# Reading a nanobody interface on FlgN

The surface this nanobody covers on the flagellar protein FlgN from Aminobacterium is mostly helical, with a short loop alongside, and mixes hydrophobic and charged side chains.

Target sequence: MLPDNLESRLVELLSSEISLYRQLEEYVDEELDCVQKGDMAKLLEILQQKQGVISKQQLLQEKWEQVALGLGVTEGREGPVFWSAVEHHMESQGFLSLSHLIVQIRELVTSVLAKEEHVQALLEEHISELRKEMGRLNKGKAAFHGYMKSGGAL

Starting nanobody: EVQLVESGGGLVQPGGSLRLSCAASGFTFSYSFMSWVRQAPGKGLEWVSYIDPGGDSTNYADSVKGRFTISRDNSKNTLYLQMNSLRAEDTASYYCAREFGLFGRYDVWGQGTLVTVSS

Predicted structure:
């Protein structure tokens, strides 16, 4: 069943995705700042706020599935059959307009993923340093216990 | 039948230039995102560049940025890669590929054209 106003429907979905990815990018920028400053309490607050964006994205996936059903396609928007069906039902100027929105999505997703990878690397670096400090502390405790057992005699 | 055919590869000295072409047929070229992807001998695939359907938006791998230019002529169903300031590390088989979807998966590949950069 061909959905009415396919171009308008796809513009709405793509624009909603762009809005959500921009919100994620802002949160990831704040995460980076928090990790660099060691502010783990604020980091946890940001992670909670990100959950709201993730939930909204899940609702968008359901709408994409409805478009696929309306086109009579069993593959989702990540398959070639879906996009062939869109091309078949849309003129080139309409598809060109969609392509500009797709470029924005690609740029935003690339930026978010790169920034999240950077945040993850900094967090792993922090964890590694804490493990080294705990190791040095444990060695100092063992040396101190040995000193105390010898009665401080050298 | 959907086809991509690359041409323009060859032997070139460091610092030289080449222009690769990719002739497309069997699909509506003006609707497609297109990429250049390369494979150095014994190595994996490395994405080089993409271009959107209208030719308005391009992007490049850091290793080629400033030296390579992707372009297209939709009236001729042809994709291009202008390669300048070539280096030995640019030696590879270069493939054009048709993308689909929001995130650029490849469904059609050309046979590749070999570029060798050597003294």

Numbering runs sequentially along each chain, not by an antibody scheme. All structures and binding changes here are computed, not measured. Each mutant is built on and compared with the baseline, the best design so far.

## Mutant 1

Binder F33, in CDR1, rests on target S99, I102, V103 and R106, while G104, in CDR3, grazes R106. What do F33Y and G104Y together do to complex formation?

Prediction: It is strongly disfavoured, and no reliable pose emerges. Either the added hydroxyl or the bulk replacing glycine may be hard to accommodate.

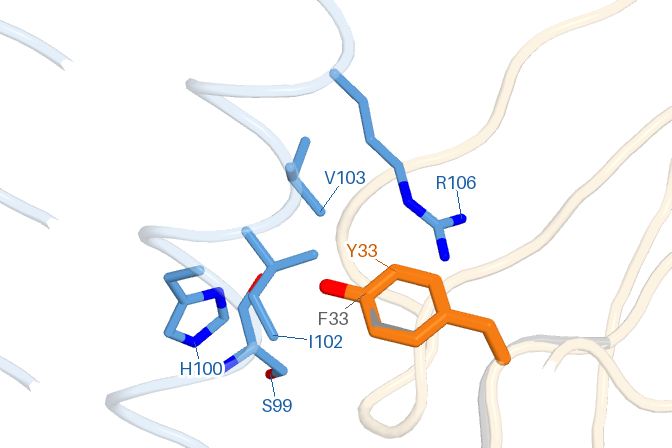
F33Y, overlaid on the baseline pose near target S99, I102, V103 and R106, with the old side chain gray, the new one orange and target residues blue. Each close-up shows one of several predicted models, with close polar atoms joined by dashes; the text follows the consensus of the predictions, so the two can differ.

## Mutant 2

In CDR3, binder G101 and L102 both hydrogen-bond through their backbones to target R106, and L102 contacts target L14, R77, W83 and I105. True or false: G101L with L102F would impair recognition?

Prediction: True, severely. The model cannot place the binder with confidence. Both edits add bulk, which may crowd the loop.

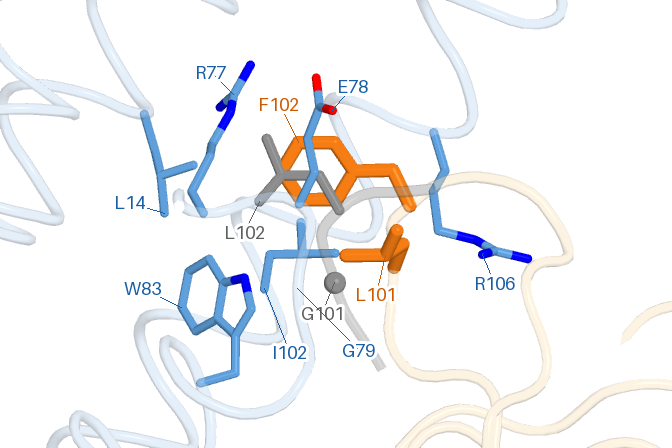
G101L and L102F near target L14, R77, W83 and R106.

## Mutant 3

Binder Y31, in CDR1, contacts target E87, S92 and F95 and hydrogen-bonds to the M90 and S92 backbones. Binder F100, in CDR3, lies on target E78, G79 and P80. How would Y31H with F100Y change engagement?

Prediction: Engagement strengthens, and this becomes the baseline. H31 keeps the packing and hydrogen-bonds to target E87 and S92, while Y100 covers G79 and P80. Elsewhere, binder Y50 gains target R106 and F103 gains I105, while binder D52 loosens from V103 and L102 from L14. A small polar ring may suit the acidic site, though neither edit is tested alone.

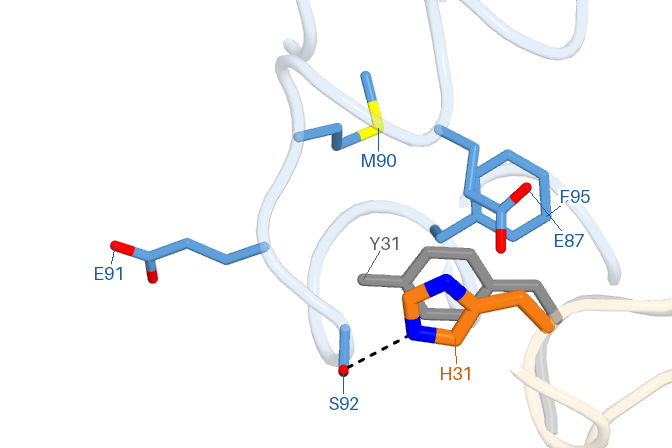
Y31H beside target E87, S92 and F95.

## Mutant 4

Binder F103, in CDR3, sits against target I105 and V109. Is F103L an order I'd regret?

Prediction: Probably, since modelled binding gets worse. Leucine retains only V109, and binder R105 loses its hydrogen bond to the target E78 backbone. The larger ring seems to span this hydrophobic patch better.

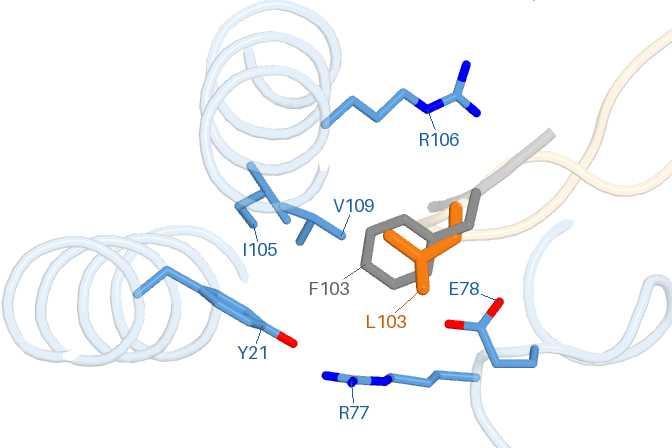
F103L near target E78, I105 and V109.

## Mutant 5

Binder H31 hydrogen-bonds to target E87 and S92. Binder L102 touches target R77, W83 and I102, with its backbone bonded to R106. Is the H31Y, L102P variant predicted to bind more strongly?

Prediction: No, it appears far weaker and lacks a dependable pose. Tyrosine at 31 is compatible with the starting complex, so suspicion leans toward proline, which is shorter than leucine and constrains the backbone.

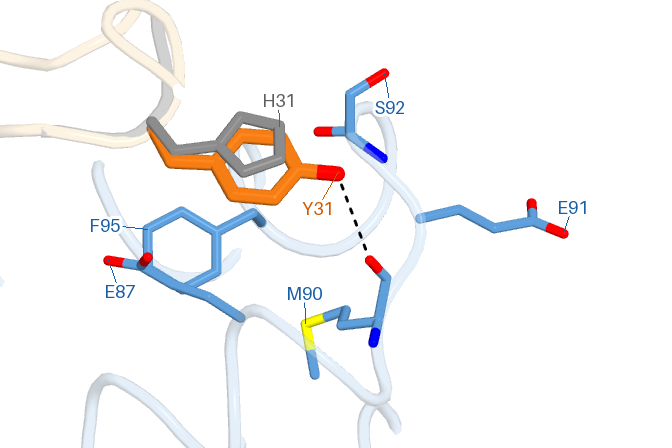
H31Y beside target E87, S92 and F95.

## Mutant 6

Binder Y50, in CDR2, leans on target R106, and L102 nestles against target R77, W83 and I102. How does affinity respond to Y50I with L102S?

Prediction: Predicted affinity falls steeply, leaving the pose uncertain. Losing either the ring beside arginine or the hydrophobic side chain beside tryptophan could be responsible.

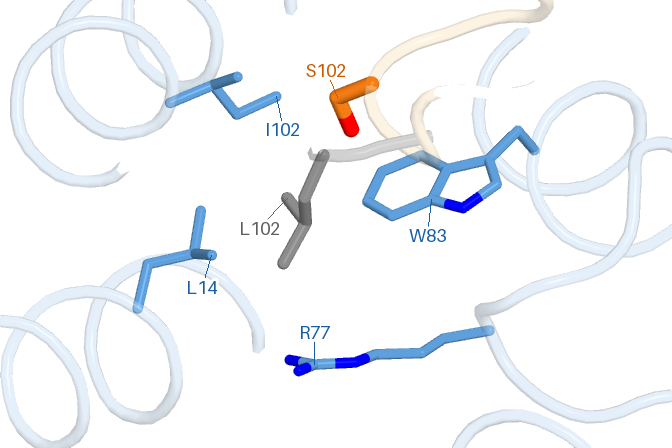
L102S, overlaid on the baseline pose near target L14, R77, W83 and I102.

## Mutant 7

Binder T28, in CDR1, only brushes target E87. What is the outcome of T28H for complex formation?

Prediction: It is essentially unaffected, and the baseline stays. Histidine also just skims E87, suggesting a peripheral position. Binder Y100 picks up target W83 without evident benefit.

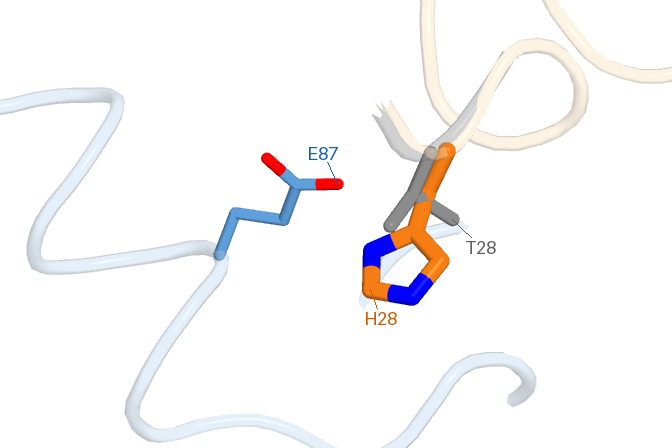
T28H near target E87.

## Mutant 8

Binder Y100 covers target G79 and P80, and L102 meets target R77, W83 and I102. True or false: Y100I with L102Y would impair recognition?

Prediction: True, and badly, with no trustworthy pose. Isoleucine may cover the target loop poorly, or tyrosine may be too large and polar for leucine's place.

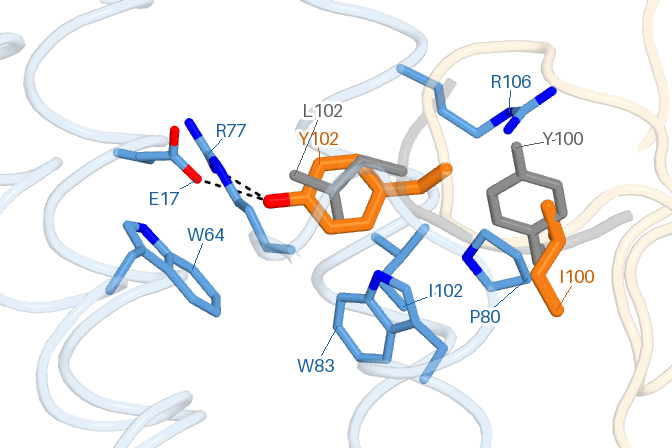
Y100I and L102Y near target R77, P80, W83 and I102.

## Mutant 9

Binder F33 contacts target S99, I102, V103 and R106, while G101 lies just within reach of target W83, I102 and R106. How would F33Y with G101Q alter engagement?

Prediction: Engagement weakens sharply, and the binder's placement is unresolved. Both positions also change in earlier poorly scoring pairs, so either could be sensitive to extra size.

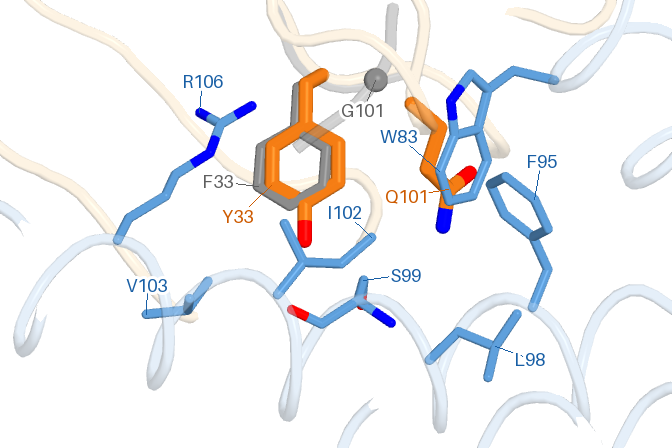
F33Y and G101Q, overlaid on the baseline pose near target W83, S99, I102 and R106.

## Mutant 10

Binder F33 spans the target helix from S99 to R106, and S57, in CDR2, touches target V103. Would I regret ordering F33L with S57N?

Prediction: Very likely, as computed binding is much worse and no convincing pose forms. Leucine may lack the ring's broad face, though asparagine could also fit poorly against valine.

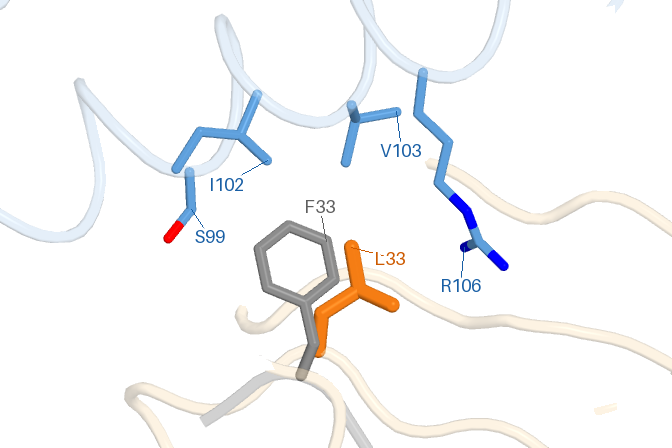
F33L beside target S99, I102, V103 and R106.

## Mutant 11

In CDR2, binder D52 makes glancing contact with target S99, H100 and V103, and D56 presses on H100. Should the D52H, D56T variant bind more strongly?

Prediction: No, it appears to bind more weakly. H52 packs against all three target residues and hydrogen-bonds to S99 and H100, but T56 hardly reaches H100, and binder R105 loses its bond to the target E78 backbone. Those losses may outweigh the new contacts.

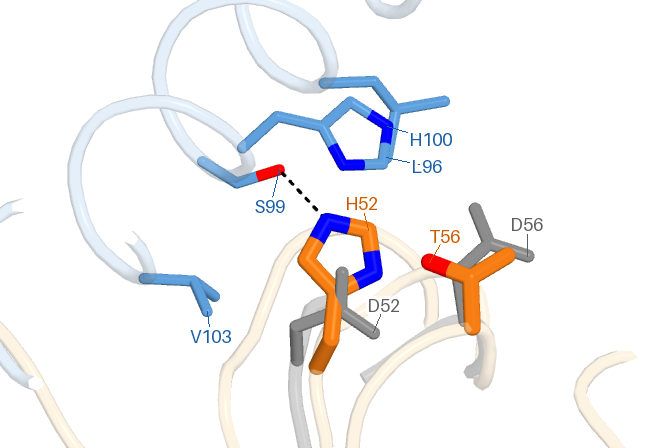
D52H and D56T near target S99, H100 and V103.

## Mutant 12

Binder L102 contacts target R77, W83 and I102 and bonds to R106 through its backbone. Describe the change in affinity from L102I.

Prediction: Predicted affinity rises, and L102I joins the baseline. Isoleucine keeps those contacts and adds target L14, W64 and I105, although binder R105 loses its bond to the target E78 backbone. The two side chains are isomers, so shape probably explains the better fit to this largely hydrophobic pocket.

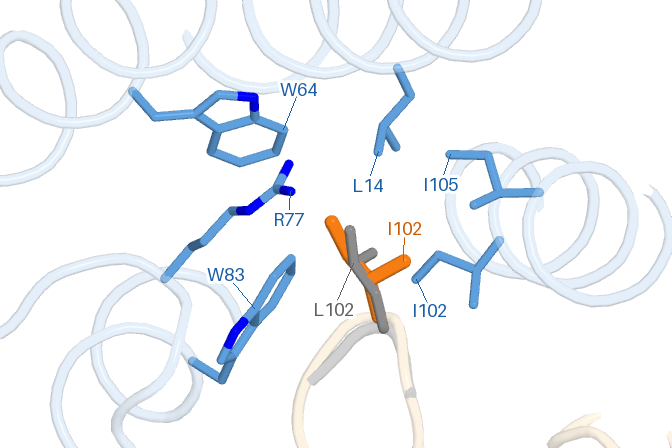
L102I among target L14, W64, R77, W83, I102 and I105.

## Mutant 13

Binder T28 grazes target E87, and G101 sits lightly against target R77, W83 and R106. What do T28Y and G101L together mean for complex formation?

Prediction: It is heavily disfavoured, with no credible pose. Since position 28 tolerates histidine, G101L is the likelier cause. The loop may need glycine's small size or backbone freedom.

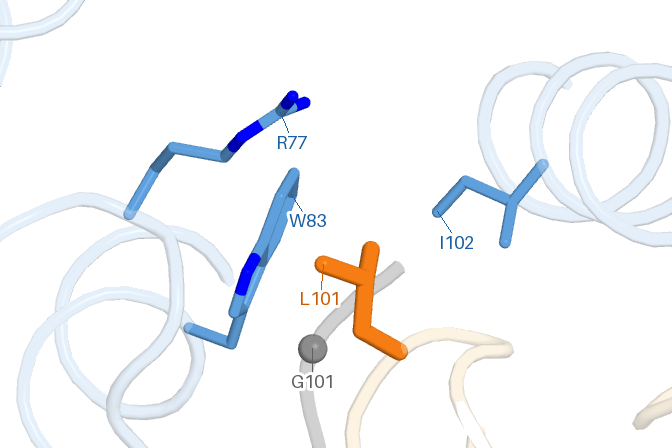
G101L near target R77, W83 and I102.

## Mutant 14

Binder H31 hydrogen-bonds to target E87 and S92, and binder I102 fills the pocket of target L14, W64, R77, W83, I102 and I105. True or false: H31R with I102P would impair recognition?

Prediction: True, by a wide margin. R31 still hydrogen-bonds to target S92 and reaches the E87 and M90 backbones. P102 keeps the backbone bond to R106 but packs against only target W83 and I102. Binder G101 gains a bond to R106, and F103 shifts from target I105 and V109 to R77 and E78. An underfilled pocket and a displaced loop plausibly explain the loss.

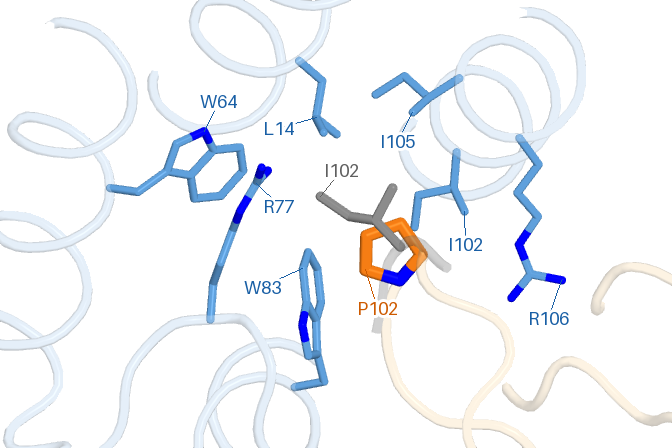
I102P among target L14, W64, W83, I105 and R106.

## Mutant 15

Binder S57 touches target V103, and Y100 lies over target G79, P80 and W83. How would S57V with Y100M affect engagement?

Prediction: Engagement weakens greatly. V57 still meets V103, while M100 trades G79 for S84. Binder I102 loses target L14 and W64, and Y50 loses R106, despite new contacts from binder G101 and F103. A ring at 100 may help seat CDR3, but the edits are not separated.

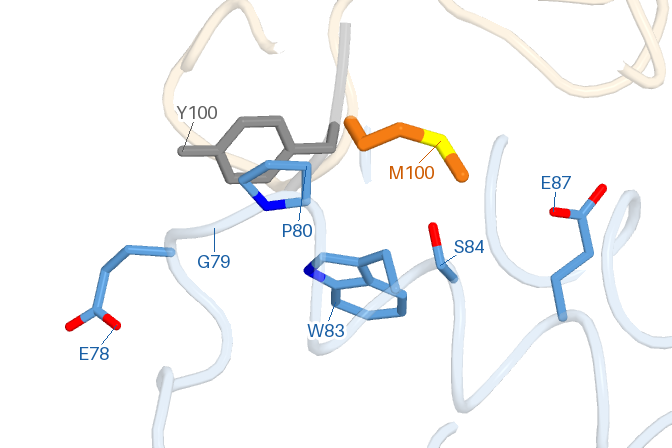
Y100M near target G79, P80, W83 and S84.

## Mutant 16

Binder S32, in CDR1, has no lasting target contact, and D52 only skims target S99 and V103. Is S32K with D52N an order I'd regret?

Prediction: No, modelled binding improves, giving a new baseline. K32 forms a salt bridge with target E87, N52 hydrogen-bonds to S99, and binder D56 gains packing and a hydrogen bond with target H100. Charge pairing and a neutral amide beside the helix may both contribute.

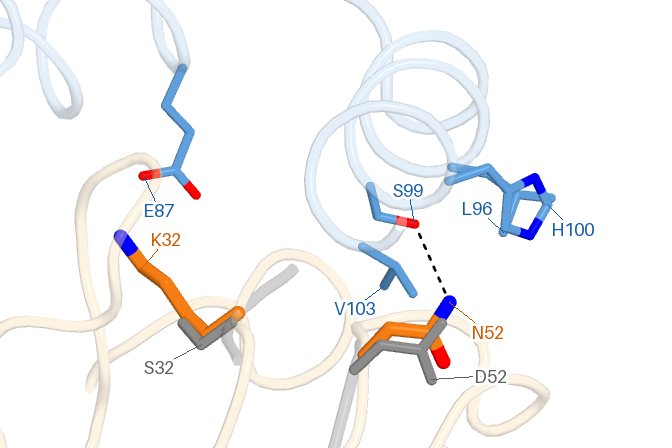
S32K and D52N near target E87, S99 and H100.

## What FlgN wants from a binder

The best design is mutant 16, carrying Y31H, S32K, D52N, F100Y and L102I. It is predicted to bind far better than the start, with a confidently modelled interface.

Final nanobody: EVQLVESGGGLVQPGGSLRLSCAASGFTFSHKFMSWVRQAPGKGLEWVSYINPGGDSTNYADSVKGRFTISRDNSKNTLYLQMNSLRAEDTASYYCAREYGIFGRYDVWGQGTLVTVSS

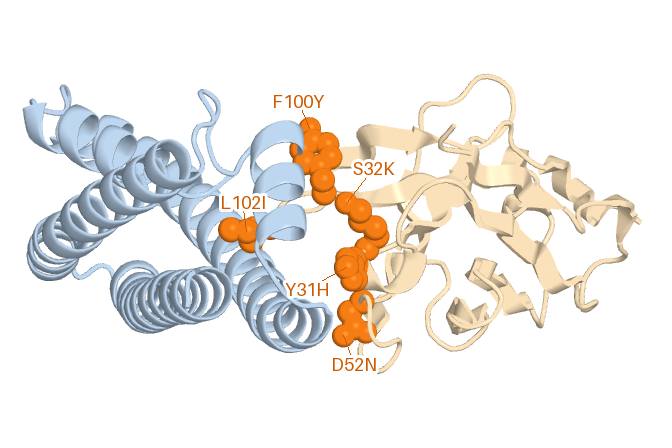
The final complex, with the target pale blue, the binder pale orange and side chains that differ from the start as orange spheres.

The predictions favour a hydrophobic core built on CDR3. Single edits support isoleucine at binder 102, in the pocket lined by target L14, W64 and W83, and phenylalanine at 103, over target I105 and V109. Paired edits suggest, less firmly, keeping glycine at 101, phenylalanine at 33 against the target helix, and a ring at 100 over target G79 and P80.

Around that core, they favour matched polar groups: binder H31 and K32 for target E87, binder N52 for target S99, and binder D56 for target H100. Binder E99 and R105 form salt bridges with target R106 and E78 respectively, and binder Y50 packs against R106.

They disfavour shrinking binder 103 to leucine. Bulk at 101, and proline, serine or an aromatic at 102, also look worth avoiding, though each appears only alongside another edit.